# Side-chain replacements in a minibinder against a bacterial chitin-binding protein

The binder covered a surface of a bacterial chitin-binding protein where a short helix ran into a loop, presenting a strip of nonpolar side chains with charged residues at either end. All structures and binding effects described here were predicted by computation, and none was measured in a laboratory.

Target sequence: MMKKTVFAFTLSCLLASPAFSHGYITEPASRAANCKTGKNPAHMCGAVQWEPQSIEALSGYPEGYYPPDGQLASGGIERFLPLDVPRDNWHQMTVKPGTTMFTWKITAAHKTRNWRYYITRPDWHPGESLTRASFETKPFCFYDGKNQIPPQSVTHQCNIPERKGAQIIYGVWEIADTANSFYQVIDVRFD

Starting binder sequence: MSREQLIERLFDTMRQLFEVIFEYSDRKEKYKRHPKLAAAFAQIARVIKYLIKKIIKLIQKLRKQ

Folding the sequences together gives this model.
């Protein structure tokens, strides 16, 4: 009888205290969240459907290089690159101008510098790659994290600018005690 | 083939190219003891990413017509 191959793969990294943050926007559901729930079909989503909380890249948006233009949705993470394909049929969440609540699910919390929300310029259209030029340069909503660890559910009240039709909201959760941020694209439609 | 059919075929081509990149990424860890082979896969992935960029630009051009 063949012995079971017990892989003595010592996952020593599991004994270290991982300091990684993880989180994503659940309401209005982000593109990544809609991949997890199946509102975006799996063939458009790739690996992000299993880990929408893992879109982590170097901080610095919008002034820095990261995430690179054309890779704002994936954070430049190779397994998430399908999120960057410029489609006109990503599932859109209906929103209105004015007061809207934005909710992050925090699956691994870390000291937080801030959260920021950007919206596309009014003349943006679906099917274009997302670049810094796609967005307003100033966020329409900002929350100071005060270098504090957030709860597992974080809700922000924001005032969404007037827009018509399809737009993108770009959420950024900037970590205080690493050089990284979490990035979330929200496909929206204004009624 | 219509313009819309061509665009749909280009999206499907990109999906297949992503699958090759993902398969390489899964195998990169397995091949770390074979640096020449790992380097070859990395080069192939870079070429595929370039092709995906060109396909995206082609789709955008076709939509403007």
């Amino acid at each position: 009888m063949m012995k079971k191959t017990v892989f003595a793969f010592t996952l020593s990294c599991l004994l270290a205290s991982p300091a990684f943050s993880h989180g994503y926007i659940t309401e209005p559901a982000s593109r990544a969240a809609n991949c997890k729930t199946g509102k975006n079909p799996a063939h458009m989503c790739g690996a992000v459907q299993w880990e929408p909380q893992s879109i982590e890249a170097l901080s610095g948006y919008p002034e820095g290089y990261y995430p690179p233009d054309g890779q704002l949705a994936s954070g430049g993470i190779e397994r998430f690159l399908p999120l960057d394909v410029p489609r006109d049929n990503w599932h859109q969440m209906t929103v209105k101008p004015g007061t809207t609540m934005f909710t992050w699910k925090i699956t691994a919390a870390h000291k937080t510098r801030n959260w920021r929300y950007y919206i596309t310029r009014p003349d943006w259209h679906p099917g274009e790659s997302l670049t810094r030029a796609s967005f307003e340069t100033k966020p329409f909503c900002f929350y100071d994290g005060k270098n504090q660890i957030p709860p597992q559910s974080v809700t922000h009240q924001c005032n969404i600018p007037e827009r018509k039709g399809a737009q993108i909201i770009y959420g950024v959760w900037e970590i205080a005690d690493t050089a990284n941020s979490f990035y979330q694209v929200i496909d929206v439609r204004f009624d | 083939m219509s313009r819309e059919q061509l665009i749909e075929r280009l999206f499907d081509t990109m999906r297949q190219l992503f699958e090759v990149i993902f398969e390489y990424s899964d195998r990169k860890e397995k091949y770390k003891r074979h640096p020449k082979l790992a380097a070859a896969f990395a080069q192939i992935a870079r070429v595929i990413k370039y092709l995906i960029k060109k396909i995206i630009k082609l789709i955008q051009k076709l939509r403007k017509q």

The 65-residue binder met this surface with two helices. The first laid Phe11, Phe18, Ile21 and Phe22 along the target between Glu78 and Arg87. From the second, Ile56 rested on target Pro86, while Lys49 and Arg63 formed salt bridges with target Glu78 and Asp88. Each candidate was made from, and compared with, the best design so far, called the template.

## The charged edges and the face of the first helix

The binder bearing K49R and R63E was predicted to engage the target far less tightly than the template did. No reliable bound arrangement emerged, so the new contacts were unknown. Arginine preserved the charge that had paired with target Glu78, whereas glutamate reversed the one facing target Asp88. Repulsion there was a likely cause, although the two replacements were not separated. Neither was kept.

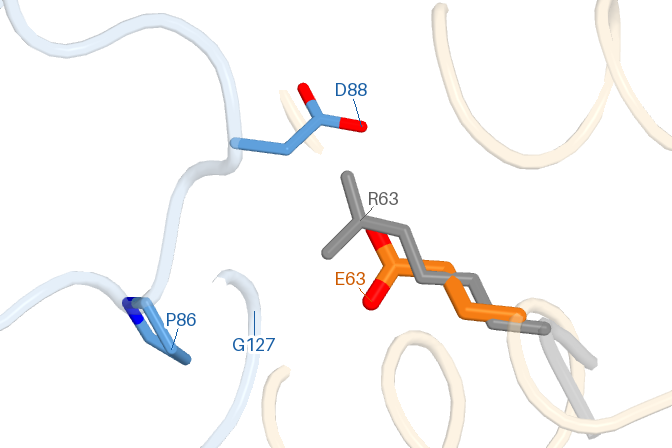
R63E overlaid on the template's pose near target Pro86, Asp88 and Gly127, with the old side chain gray, the new one orange and target residues blue. Only one of the repeated predictions is pictured each time, with dashes for its possible hydrogen bonds; the discussion ignores those that don't recur across predictions.

Summary for R15Y: a predicted improvement. On the binder's first helix, Arg15 had only grazed target His43. Tyr15 lay against target His43, Met44, Pro82 and Val85 and hydrogen-bonded to Arg87, which probably favored a hydroxyl over another positive charge. The binder shifted, adding a salt bridge from its Glu8 to target Arg87, contact between its Phe11 and target Pro86, and a hydrogen bond from its Arg63 to the backbone of target Gly127. This candidate became the template.

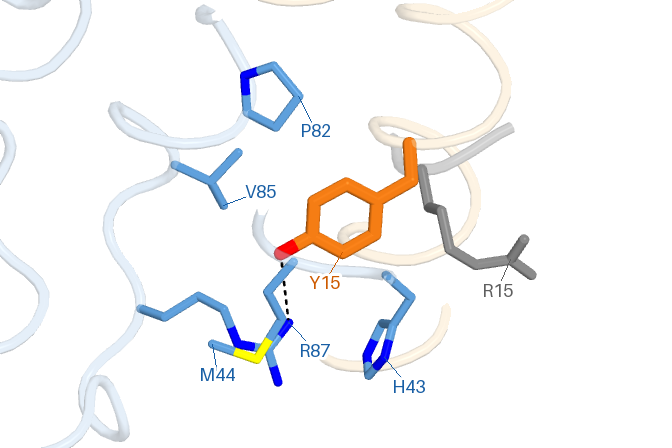
R15Y beside target His43, Met44, Pro82, Val85 and Arg87.

The modelled interface after M14F and Y15I was plausibly far less stable, and the pair was dropped. The binder could not be placed with confidence. Isoleucine lacked the ring and hydroxyl that binder Tyr15 had used, and phenylalanine may have been too bulky where binder Met14 had touched target Val85. Either could have been responsible.

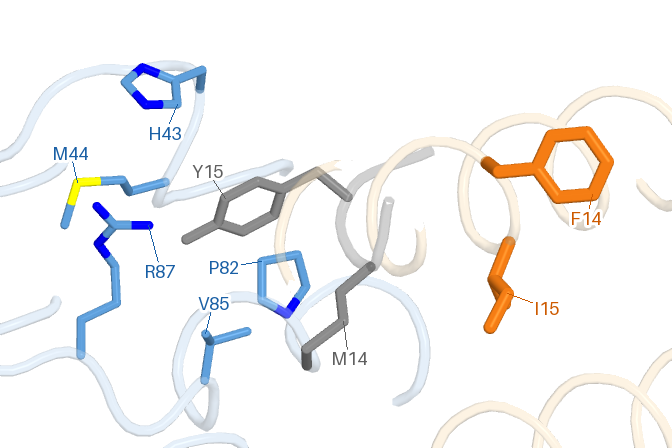
Y15I and M14F overlaid on the template's pose near target His43, Met44, Val85 and Arg87.

The binder bearing I21M was predicted to engage the target far more tightly than the template did. Further along the first helix, Ile21 had scarcely reached target Glu78 since the shift. The longer, unbranched methionine settled against it, which may have improved the fit. However, binder Lys49 lost its salt bridge to that glutamate and binder Phe11 left target Pro86, so the contacts did not fully explain so large a gain. I21M was carried forward.

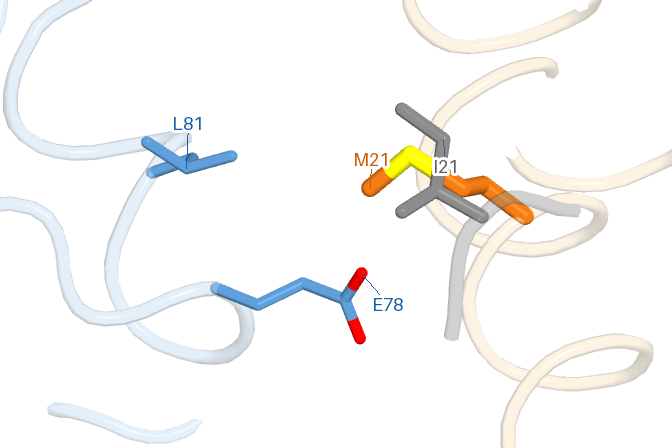
I21M beside target Glu78 and Leu81.

Summary for Y15W with Q60H: a computed setback. Binder Trp15 covered target His43, Met44, Pro82, Val85 and Arg87, but lacked tyrosine's hydrogen bond to that arginine. On the second helix, His60 kept glutamine's hydrogen bond to target Ser129 and also touched target Pro86. The lost hydroxyl may have outweighed the broader packing, though neither replacement was tested alone. The template was unchanged.

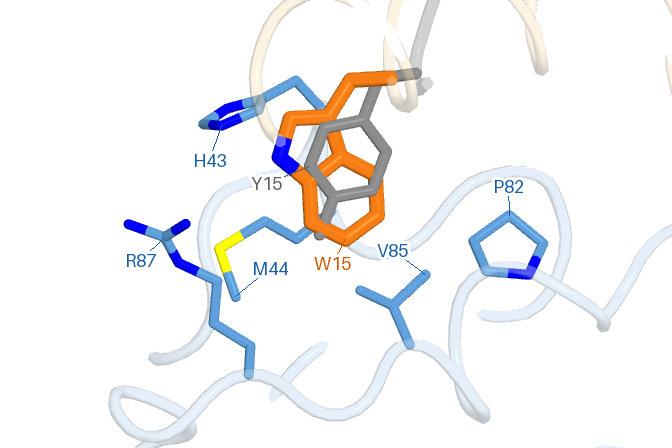
Y15W beside target His43, Met44, Pro82, Val85 and Arg87.

## The binder's loop and the surroundings of target Val85

The modelled interface after R33N was plausibly as stable as before. Position 33 lay in the loop between the binder's helices, where neither arginine nor asparagine made lasting contact with the target. The template kept Arg33.

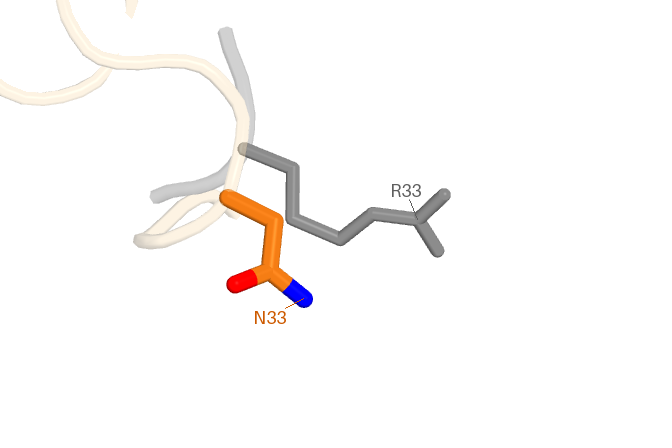
R33N, with no target residue near enough to be drawn.

The binder bearing F11W and Y15F was predicted to hold the target far less tightly than the template did. Its Trp11 added target Pro86 to the existing Val85 and Arg87 contacts, but its Phe15 only brushed target His43 and Met44 and had no hydroxyl for Arg87. Binder Met21 came away from target Glu78, and binder Arg63 traded its backbone hydrogen bonds for a salt bridge to target Asp88. The disturbance could not be assigned to one replacement, and both were set aside.

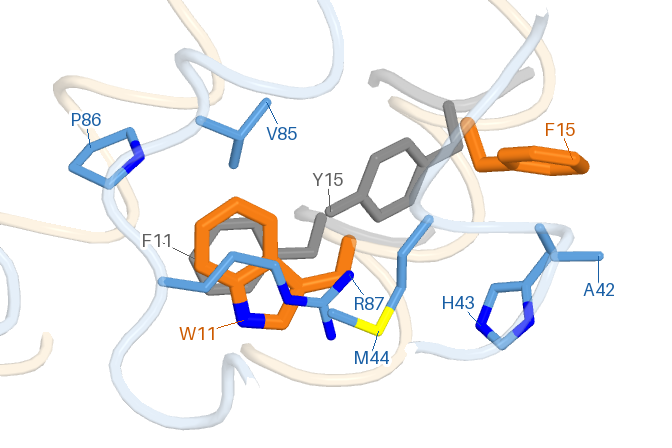
Y15F and F11W beside target His43, Met44, Val85, Pro86 and Arg87.

Summary for F11Q: a large predicted setback. Binder Gln11 still touched target Val85 and Arg87 and added a hydrogen bond to the Pro86 backbone. Meanwhile, binder Glu8 lost its salt bridge to target Arg87, and binder Tyr15 left target His43. A flat ring probably supported the valine and arginine better than a flexible amide could. Phe11 stayed in the template.

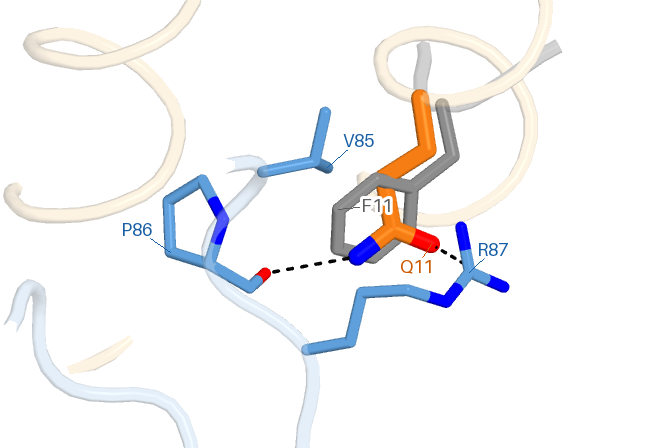
F11Q beside target Val85, Pro86 and Arg87.

The modelled interface after Q5E and M14I was plausibly more stable. The contacts did not explain this: binder position 5 had no persistent partner before or after, and binder Ile14 made less contact with target Val85 than Met14 had. Both first-helix replacements entered the template, with their separate contributions unknown.

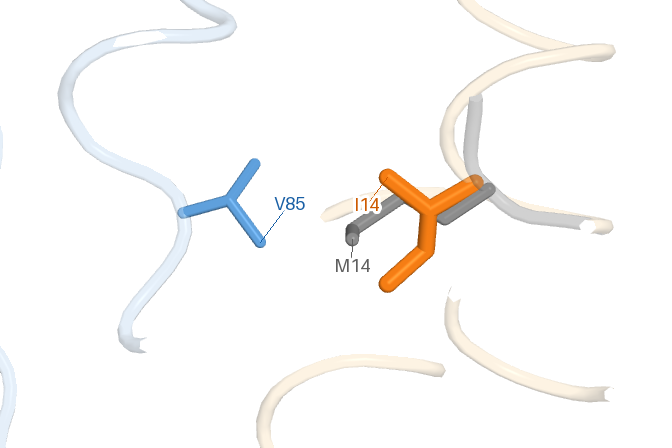
M14I beside target Val85.

## The strip from target Glu78 to Arg87

The binder bearing F18I was predicted to engage the target less tightly than the template did. On the first helix, Phe18 had spanned the nonpolar patch of target Leu81, Pro82 and Val85. Isoleucine missed the valine, and binder Phe22 lost contact with target Pro82. New packing by binder Phe11, Ile14 and Met21 apparently did not make up for the ring, which was retained.

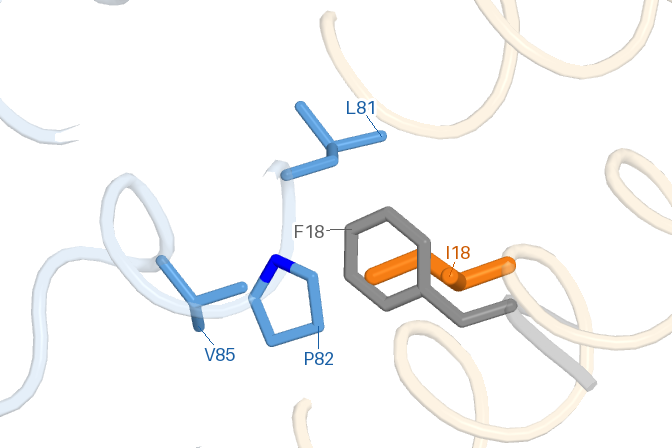
F18I beside target Leu81, Pro82 and Val85.

Summary for F18A: a large computed setback. Of the patch that phenylalanine had covered, alanine's methyl group only skimmed target Leu81, and binder Phe22 again left target Pro82. Binder Tyr15 reached that proline and hydrogen-bonded to target Arg87, but much of the nonpolar surface was probably left unfilled. The template did not change.

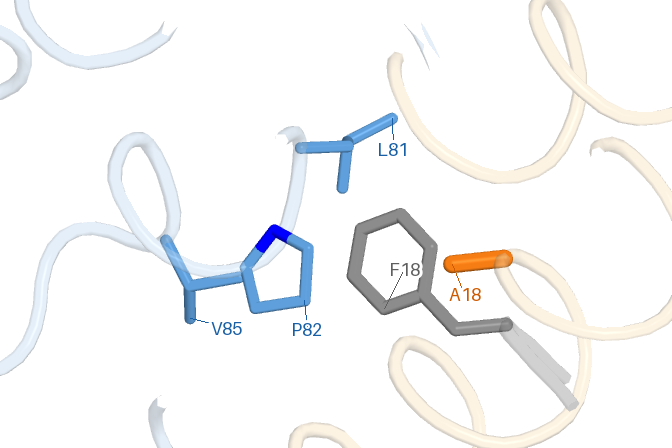
F18A beside target Leu81, Pro82 and Val85.

The modelled interface after F11N and F22E was plausibly far less stable. There was no dependable bound structure to inspect. The pair removed the rings that had rested on target Val85 and Arg87 at one end and on Glu78, Arg79 and Pro82 at the other. Lost packing or repulsion from target Glu78 could have contributed, and neither replacement was kept.

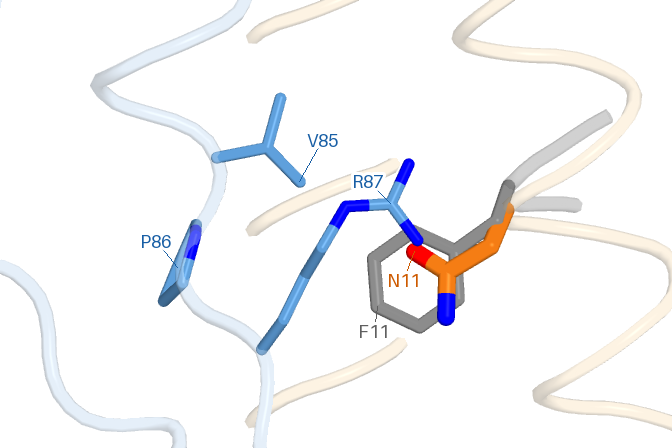
F11N overlaid on the template's pose near target Val85, Pro86 and Arg87.

The binder bearing M21V and F22H was expected to bind less tightly than the template did. Its Val21 still touched target Glu78, and its Lys49 regained the salt bridge there. Binder His22, however, contacted only target Arg79, giving up Glu78 and Pro82. The smaller, more polar ring was a reasonable suspect, but the shorter valine could not be excluded. The pair was dropped.

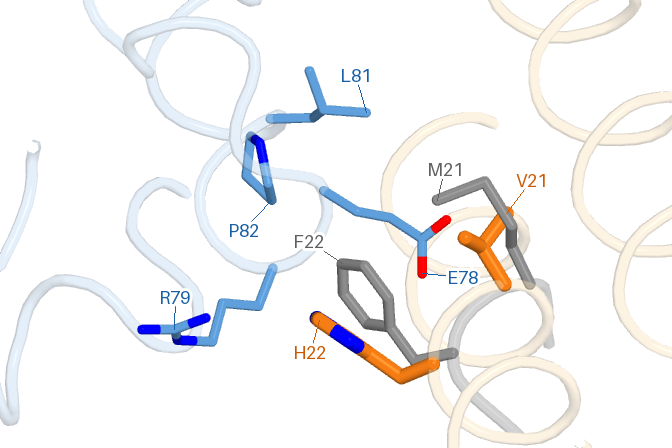
F22H and M21V beside target Glu78, Arg79, Leu81 and Pro82.

## The target's loops and the neighboring helix

Summary for R63T: a neutral change in predicted binding. Near the end of the second helix, Arg63 had hydrogen-bonded to the target backbone at Pro86 and Gly127, whereas the short threonine found no regular partner. Binder Gln60 picked up a bond to the same glycine, perhaps compensating. The template kept Arg63.

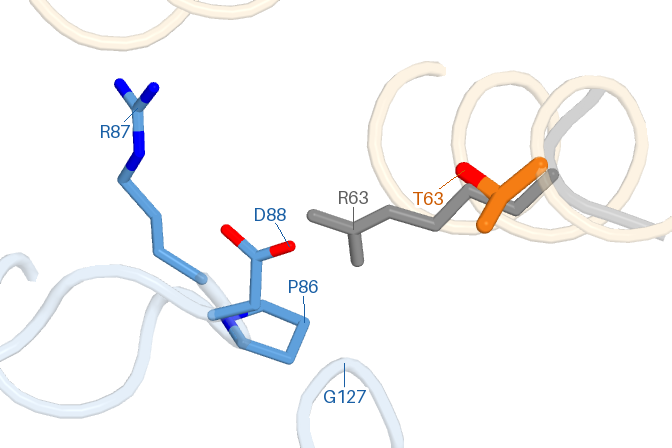
R63T beside target Pro86, Arg87, Asp88 and Gly127.

The modelled interface after F11Y was plausibly as stable as before. Tyrosine preserved the ring's contacts with target Val85 and Arg87 and added a hydrogen bond to the Pro86 backbone, while nearby hydrogen bonds rearranged. Glutamine had also bonded to that backbone and fared much worse, suggesting that the ring mattered more than the bond. F11Y was not adopted.

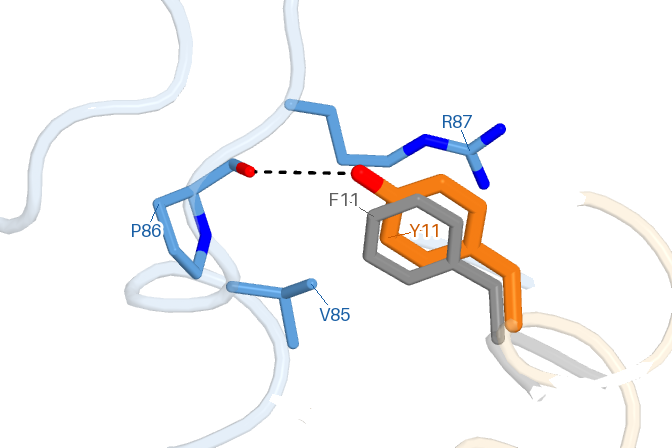
F11Y beside target Val85, Pro86 and Arg87.

The binder bearing Y15E was predicted to engage the target about as tightly as the template did. Glutamate gave up tyrosine's contacts with target Met44 and Val85, but hydrogen-bonded to target His43 and took over the salt bridge to target Arg87 from binder Glu8. Binder Arg63 also paired with target Asp88. Polar interactions seemed to offset the lost packing, and Tyr15 remained in the template.

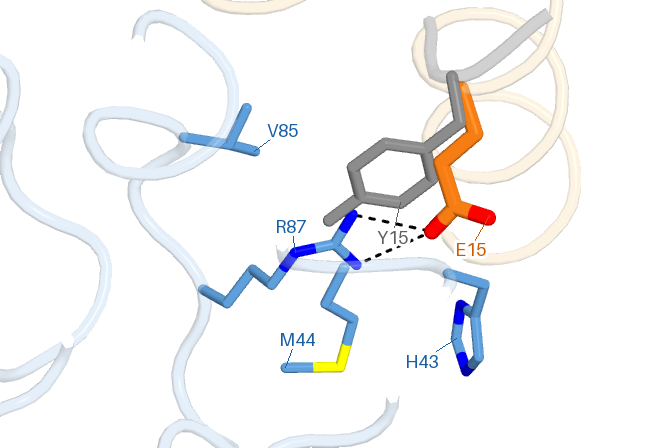
Y15E beside target His43, Met44, Val85 and Arg87.

Summary for Q60E: a neutral change in computed binding. Glutamate, similar in shape to glutamine, kept the hydrogen bond from the binder's second helix to target Ser129. The added charge appeared to matter little, and the replacement was not carried forward.

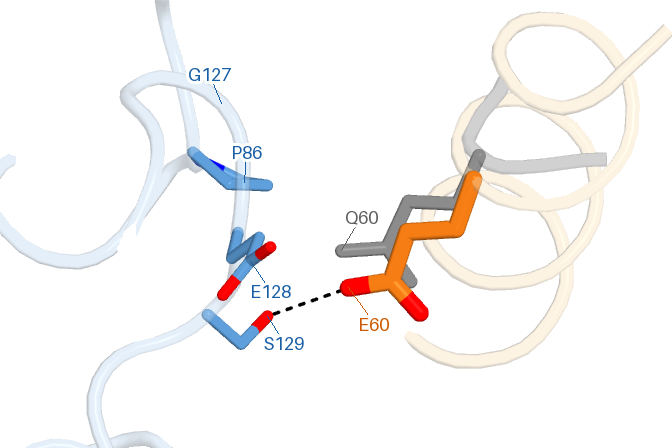
Q60E beside target Pro86, Gly127, Glu128 and Ser129.

The modelled interface after F18V was plausibly far less stable. Valine held on to target Pro82 but lost Leu81 and Val85, and binder Phe22 slipped off the proline. A hydrogen bond gained between binder Tyr15 and target Arg87 did not compensate. Like isoleucine and alanine, valine was probably too small to span the patch, and the template kept Phe18.

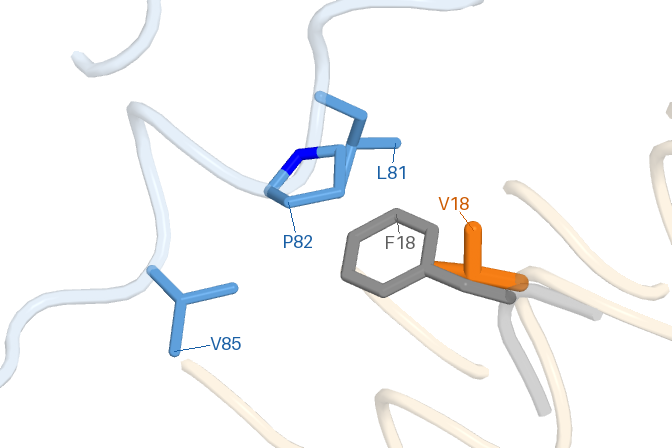
F18V beside target Leu81, Pro82 and Val85.

## The whole interface

The best design carried Q5E, M14I, R15Y and I21M. Its predicted binding was far better than that of the starting binder, and its interface was modelled with confidence.

Final binder sequence: MSREELIERLFDTIYQLFEVMFEYSDRKEKYKRHPKLAAAFAQIARVIKYLIKKIIKLIQKLRKQ

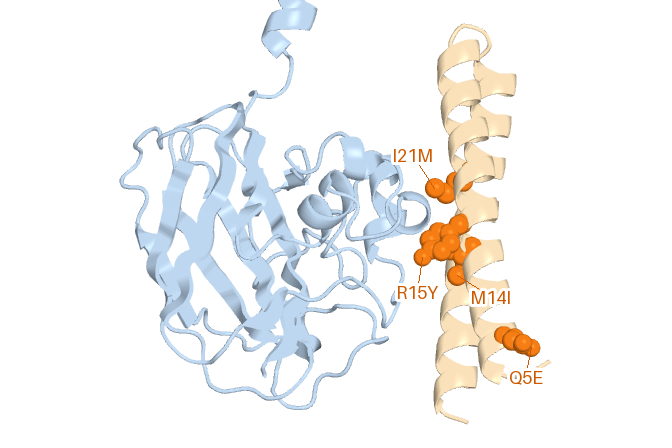
The final complex, with the target pale blue, the binder pale orange and side chains that differ from the start shown as orange spheres.

The predictions favored a row of large side chains on the binder's first helix. Position 18 did best with phenylalanine across target Leu81, Pro82 and Val85, and position 11 with phenylalanine or tyrosine against target Val85 and Arg87. At binder position 15, tyrosine outperformed arginine and glutamate matched tyrosine, suggesting a preference for an oxygen-bearing side chain near target His43 and Arg87. Methionine was favored at binder position 21, against target Glu78. Support for binder Phe22, and for Glu5 with Ile14, came only from paired replacements.

The predictions were indifferent to asparagine at binder position 33, glutamate at 60 and threonine at 63. They argued against smaller aliphatic residues at 18 and glutamine at 11. With less certainty, because other replacements came along, they also disfavored polar residues at 22, phenylalanine, tryptophan or isoleucine at 15, and a negative charge facing target Asp88. Overall, they favored keeping the target's nonpolar strip covered, since added hydrogen bonds did not make up for losing the binder's ring at 11 or 18.